Reshaping a minibinder against a CoA pyrophosphatase

The surface this binder covers on the CoA pyrophosphatase from Chitinimonas is a patchwork of loops and strands, with aromatic and aliphatic side chains lying among polar and charged ones. The binder is a 73-residue miniprotein with three helices. All structures and binding outcomes here are computational estimates, and none has been measured.

Target sequence: MLILPSHFDGARDWLAKRLDTVKLAPTGDVAPSGEATTPAAVLVPIVLHDSGPTVLFTKRTDKLAKHAGQISFPGGRIELDETPEQAALRETEEEVGIAAQLVMPVGRLAQYVTISGYRVTPVVGLLQPGFEMVLQADEVAEAFEVPLAFLLDKQNFTDKIFNLPEQRTVTYALNWQGRIIWGATAGMLMTLYLTLCSETDIREVD

Starting binder sequence: QRELVERYDNLMRQYEEAWERGASREELERLLIEAFRVARELMRLAESEDERYKYVEMADDVVYLIEFLYFNQ

Computed backbone of the complex, before any changes:
């Protein structure tokens, strides 16, 4: 069980050290196709509430798939001459209105490569509570927060194996109070779990 | 490209109609796999990075829906 330091500087330093120290290979549903991937970045926004840290997610406005609002991290493609951090912060400001200067990037998770063709760099960022949000309603139906402790409990992950053309894929899902997170977002949450918790689990056994 | 975009849109419309009438997972999956193939072909034919990104988003939407079938049974 992970306990992130509750104060900003401690949390920042702890996260930065973990993200720099734990190096995982790129993950996801990569198929060897020879095709170029589209670079993208997402922000994994950790909010430091006094009551415990949370992670912020968006739910997509469901014009295309009326029964399945996609729950994801804010993010999008990396544009020419942008770093993944710049792209993640820009997309977050566009989608949910959080000013980029309120987010402290603290490191990156291993890239997630999707069968759809994205190569996603997840950028972990730290926020204090009390920020203002303005959702871009054409793209984002809502934003919500999930306790980090829930996301770092492996028992909350369900896995399935399914087949798409050219590959067999393991995918994950989590269910927070009826909100189901799956696919690439859940895969990146598994990367987050593996990055933050592996040495903590060892210490608990001791 | 325009013809393939229209085919993609038709397949997604067929998927939504099949979903509303309670079609089998196999029928829903077949429609989505065909839509995925159309989106991948559009990606191959894209003439700019903006076009490719749009088509990657279309493919990603379809993959998300296929996964939804496996997690909401």
């Amino acid at each position: 069980m992970l306990i992130l330091p509750s104060h900003f500087d401690g949390a920042r330093d702890w996260l930065a050290k973990r993200l720099d120290t734990v190096k995982l290979a790129p993950t996801g549903d990569v198929a060897p196709s020879g095709e170029a991937t589209t670079p993208a970045a997402v922000l994994v926004p950790i909010v430091l509430h006094d009551s415990g840290p949370t992670v912020l997610f968006t739910k997509r406005t469901d014009k295309l798939a009326k029964h399945a609002g996609q729950i994801s991290f804010p993010g999008g493609r990396i544009e020419l001459d942008e770093t993944p951090e710049q792209a993640a912060l820009r997309e977050t400001e566009e989608e949910v209105g959080i000013a980029a200067q309120l987010v402290m990037p603290v490191g990156r998770l291993a890239q997630y490569v999707t069968i759809s063709g994205y190569r996603v760099t997840p950028v972990v960022g730290l926020l204090q509570p009390g920020f203002e949000m303005v959702l871009q309603a054409d793209e984002v139906a809502e934003a919500f927060e999930v306790p980090l402790a829930f996301l770092l409990d492996k028992q909350n992950f369900t896995d399935k194996i399914f087949n798409l053309p050219e590959q067999r894929t393991v995918t994950y899902a989590l269910n927070w109070q009826g909100r189901i997170i799956w696919g690439a977002t859940a895969g990146m949450l598994m990367t987050l779990y593996l990055t933050l918790c592996s040495e903590t689990d060892i210490r608990e056994v001791d | 490209q325009r013809e393939l975009v229209e085919r993609y849109d038709n397949l997604m419309r067929q998927y939504e109609e099949a979903w509303e009438r309670g079609a089998s997972r196999e029928e829903l999956e077949r429609l989505l796999i065909e839509a995925f193939r159309v989106a991948r072909e559009l990606m191959r034919l894209a003439e700019s990075e903006d076009e490719r990104y749009k088509y990657v988003e279309m493919a990603d939407d379809v993959v998300y829906l296929i996964e939804f079938l496996y997690f909401n049974q």

Each variant is built on the best design so far and compared with it, and substitutions are always in the binder.

What happens when F36V is paired with D50P? Binder Phe36, in helix 2, rests against target Ile115, while Asp50, in helix 3, forms a salt bridge with target Arg77. The variant ranks lower than the starting design. Neither new residue keeps a steady contact, although binder Tyr64 gains a hydrogen bond to the backbone of target Gly69. Valine may be too short to reach, and proline has no charge to offer, so either could be responsible.

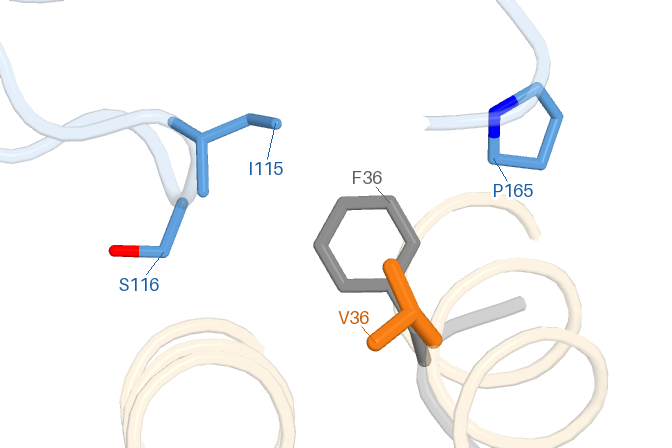
F36V near target Ile115, Ser116 and Pro165, with the old side chain gray, the new one orange and target residues blue. The close-ups each come from a single predicted structure, whose polar contacts are dashed; some don't hold up in repeat predictions, and the text doesn't count them.

How does D50Y fare alongside V63A? These replace the partner of target Arg77 and a helix 3 valine that touches target Ile115. Together they are expected to hurt. The alanine still reaches Ile115, and binder Tyr64 again bonds to target Gly69, but the new tyrosine finds no lasting partner. The lost salt bridge and the smaller hydrophobic side chain are both plausible costs.

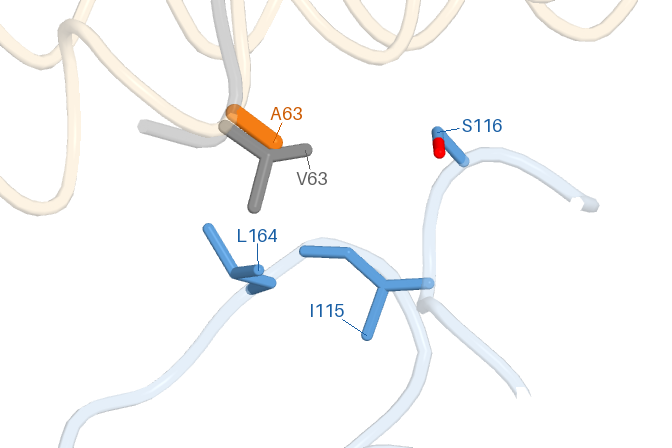
V63A beside target Ile115, Ser116 and Leu164.

What about R52L and Y53G, neighbors in helix 3? Binder Arg52 only grazes target Thr38, whereas Tyr53 lies across target Thr38, Arg77 and Tyr118. This variant outperforms the start in silico, and both substitutions carry forward. Leu52 settles against target Ala36, while Gly53 makes little contact. The leucine may supply useful nonpolar packing, or removing the ring may let the helix sit more comfortably.

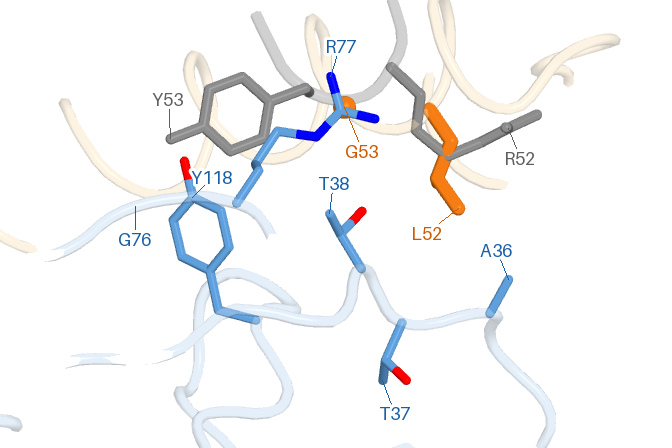
R52L and Y53G with target Ala36, Thr38, Arg77 and Tyr118.

What do R40Y and D60H do together? Binder Arg40, in helix 2, pairs with target Glu35. Asp60, in helix 3, hydrogen-bonds to target Ser116 and nestles against it and target Tyr118. The pair is predicted to destabilize the complex severely. No reliable binding pose emerges, so there are no new contacts to read, though rings may be poor replacements at one or both of these polar sites.

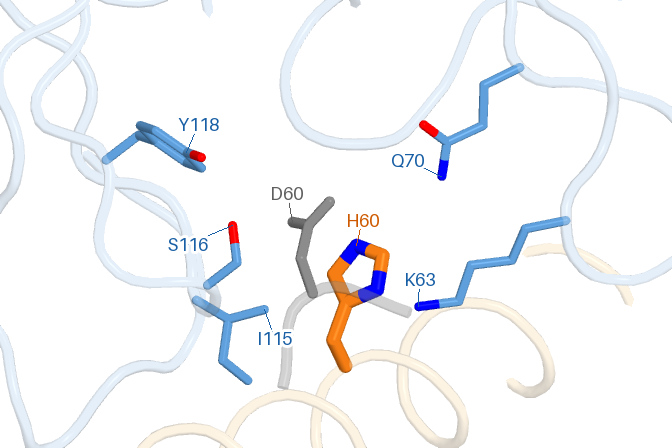
D60H among target Gln70, Ile115, Ser116 and Tyr118.

Does R40K alone make a difference? It exchanges the arginine facing target Glu35 for another positive residue. The variant ranks higher and becomes the best design so far. Binder Lys40 keeps the salt bridge and adds a hydrogen bond to the backbone of target Ile115. Its compact charged tip probably fits between these partners better than arginine's broad, flat one.

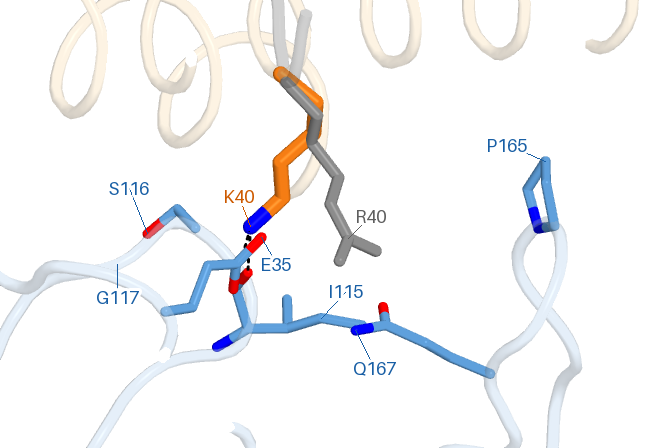
R40K with target Glu35, Ile115 and Ser116.

Where does G53T with D60T lead? Binder Gly53 just brushes target Thr38 and Arg77, and Asp60 engages target Ser116 and Tyr118. The variant underperforms in silico. Yet Thr53 packs against both of its target neighbors and hydrogen-bonds to Arg77, while Thr60 keeps the bond to Ser116 and the contact with Tyr118. The contacts do not readily explain the result, though position 60 does lose its charge and its packing against Ser116.

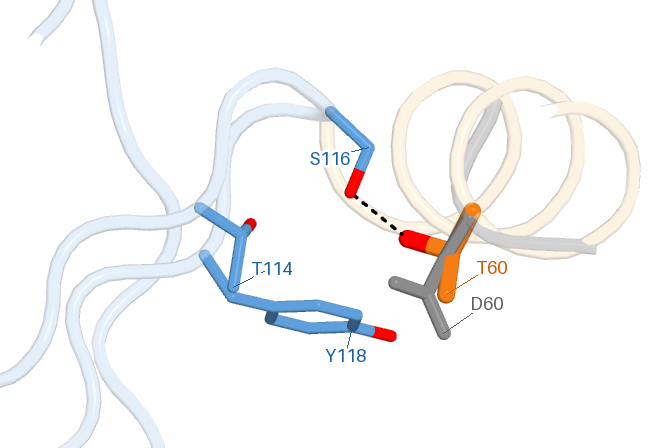
D60T beside target Thr114, Ser116 and Tyr118.

How does helix 1 respond to Y15R and E16W? Binder Tyr15 leans on target His67 and hydrogen-bonds to it, and Glu16 touches target Leu64. These substitutions are predicted to destabilize the complex. Neither new side chain stays in contact with the target. A salt bridge appears between binder Asp61 and target Lys66, but it apparently cannot make up for what helix 1 loses on this loop.

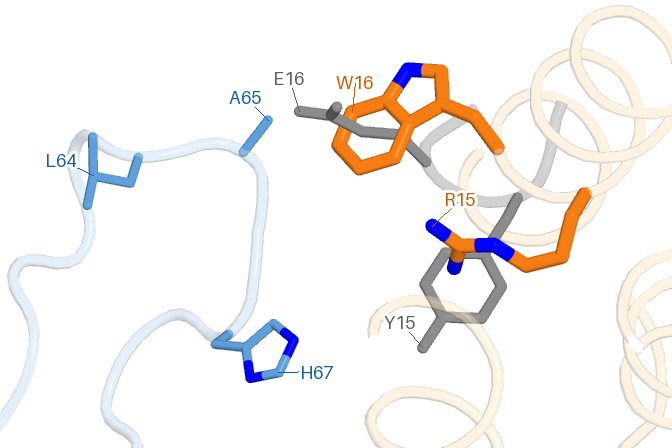
Y15R and E16W facing target Leu64, Ala65 and His67.

What if K40Q makes position 40 neutral? The binder's lysine links target Glu35 with the backbone of target Ile115. The variant ranks far lower. Gln40 loses both interactions and only skims target Glu166, while binder Tyr64 picks up the backbone bond to target Gly69. Because this substitution comes alone, it is good evidence that the site favors a positive charge within reach of Glu35.

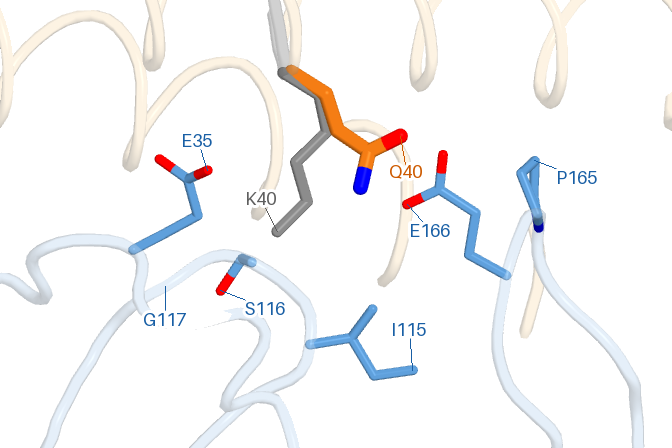
K40Q with target Glu35, Ile115 and Glu166.

What comes of combining I33V and D60L? Binder Ile33, in helix 2, sits against target Pro165, and Asp60 hydrogen-bonds to target Ser116. The combination is expected to hurt badly, and it yields no trustworthy pose. Leucine's side chain cannot accept a hydrogen bond, which makes it a suspect. Still, every substitution of Asp60 has come with a second change, and here the shorter valine could also matter.

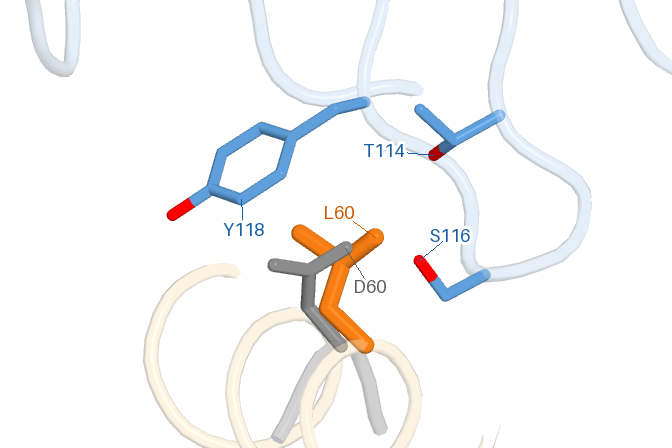
D60L near target Thr114, Ser116 and Tyr118.

How much does F71I change? Near the end of helix 3, binder Phe71 contacts target Lys160, Thr171, Ala173 and Trp182. The variant ranks about the same, so phenylalanine stays. Isoleucine meets target Lys160, Ile180 and Trp182, suggesting that this patch accepts a sizeable hydrophobic side chain with or without a ring.

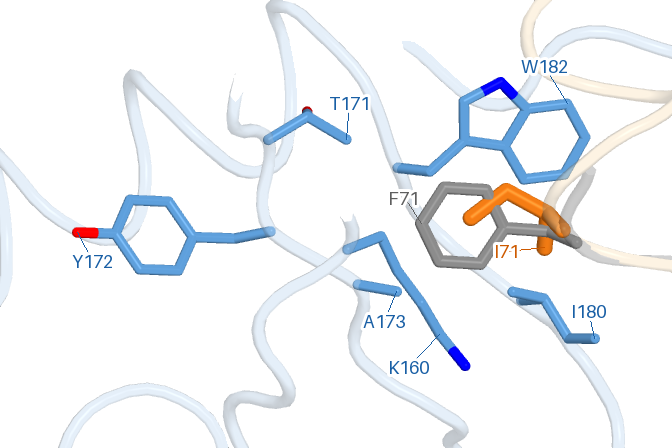
F71I among target Lys160, Thr171, Ile180 and Trp182.

What is the effect of E67M? Although charged, binder Glu67 in helix 3 lies against the rings of target Phe162 and Trp182. The variant performs about equally in silico and is not kept. Methionine preserves those contacts and also reaches target Gly183. Either long side chain seems able to cover the rings, with no evident reward for being less polar.

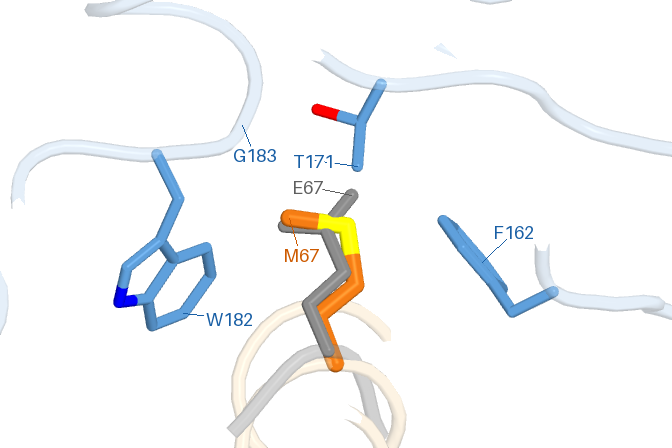
E67M beside target Phe162, Trp182 and Gly183.

Does the hydroxyl introduced by V56T matter? Binder Val56, in helix 3, fits against target Thr38, Gly117 and Tyr118. The ranking is essentially unchanged, and valine remains. Threonine, similar in shape, keeps this packing and hydrogen-bonds to Thr38. The new bond may only repay the cost of taking the hydroxyl out of water.

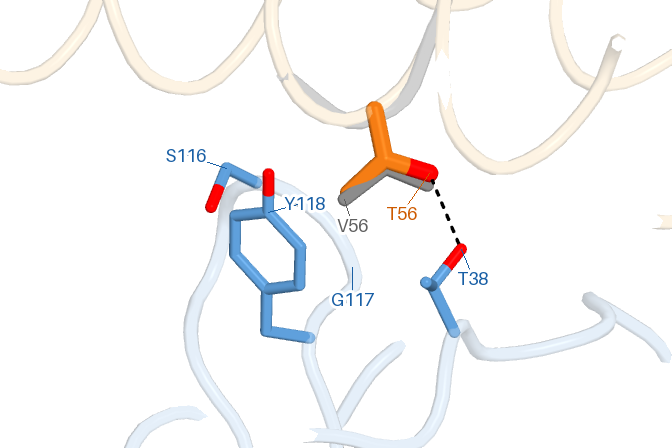
V56T with target Thr38, Gly117 and Tyr118.

What follows from L52F and A59R, both in helix 3? Binder Leu52 rests on target Ala36 and Thr37, and binder Ala59 sits against target Ser116. In silico, this variant underperforms by a wide margin. Its pose is too uncertain to show any new contacts. Both substitutions add bulk, and a long arginine may not fit where alanine's methyl group already meets the target, though the phenylalanine could share the blame.

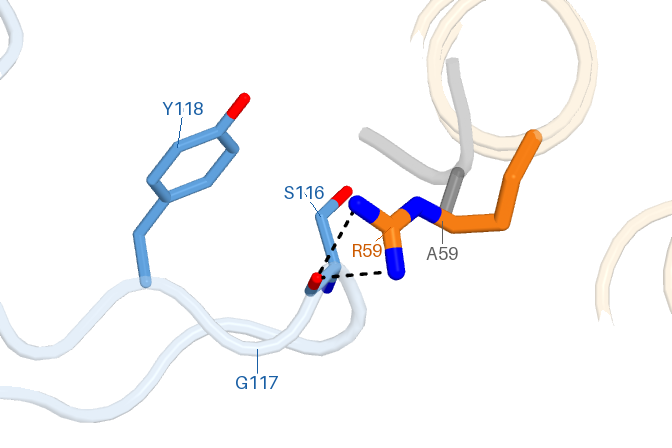
A59R beside target Ser116, Gly117 and Tyr118.

And if V56T comes with F68S? The valine sits by target Thr38, while binder Phe68, further along helix 3, touches target His67, Ala68 and Trp182. The pair is expected neither to help nor to hurt appreciably and is not carried forward. Thr56 again bonds to Thr38, Ser68 scarcely reaches Trp182, and binder Tyr64 gains contact with target Gly69. Since V56T alone changes little, the ring at 68 appears less important than its contacts suggest.

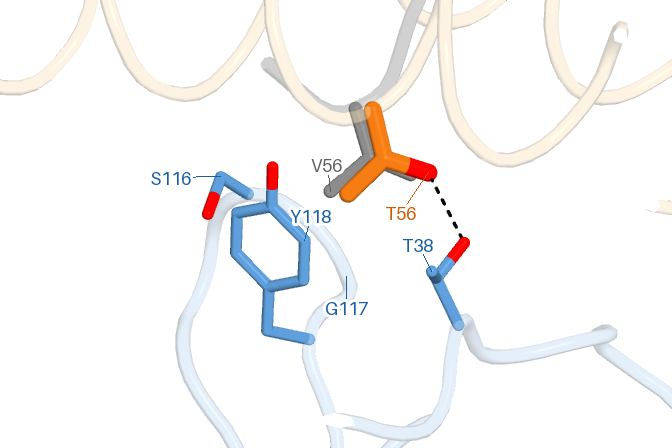
V56T near target Thr38, Ser116, Gly117 and Tyr118.

How does V56T fare with Y70Q? Binder Val56 meets target Thr38, Gly117 and Tyr118, and binder Tyr70, near the end of helix 3, lies against target Phe162. The pair is predicted to stabilize the complex, and both substitutions are kept. Thr56 makes its bond to Thr38, while Gln70 stays on Phe162, reaches target Asn163 and hydrogen-bonds to its backbone. Elsewhere, binder Val63 gains contact with target Phe162 and binder Phe71 with target Ile161, while binder Arg37 leaves target Pro165. Because V56T alone makes little difference, the gain probably comes from the glutamine, by itself or together with the threonine.

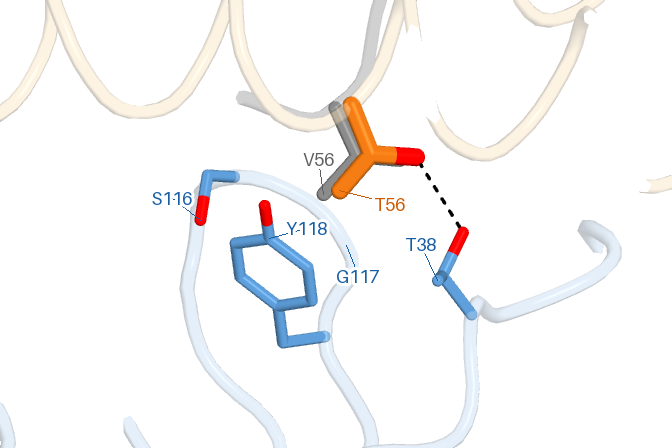
V56T among target Thr38, Ser116, Gly117 and Tyr118.

That variant is the best design overall. It carries R40K, R52L, Y53G, V56T and Y70Q, ranks far higher than the start, and has a confidently predicted interface.

Final binder sequence: QRELVERYDNLMRQYEEAWERGASREELERLLIEAFRVAKELMRLAESEDELGKYTEMADDVVYLIEFLQFNQ

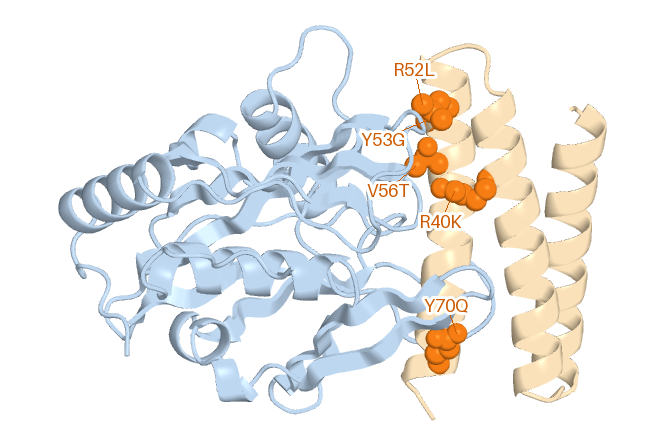
The whole final complex, with the target pale blue, the binder pale orange and the side chains that differ from the start as orange spheres.

The predictions favor a binder that lays helix 3 across the target, supported by the other two helices. The clearest preference is for a positive residue at binder position 40, ideally lysine, joining target Glu35 to the backbone of target Ile115. Glutamine at 70, bonding to target Asn163, is favored alongside threonine at 56, as is leucine at 52 alongside glycine at 53. Paired substitutions suggest, less firmly, keeping Asp60 against target Ser116, Tyr15 on target His67, Phe36 on target Ile115, and aspartate at 50.

There is more freedom around target Trp182, where binder position 67 accepts glutamate or methionine, 71 accepts phenylalanine or isoleucine, and 68 seems able to do without its ring. The predictions argue against a neutral residue at 40 and, more tentatively, against replacing the aspartate at 60 or adding bulk at 52 and 59 together.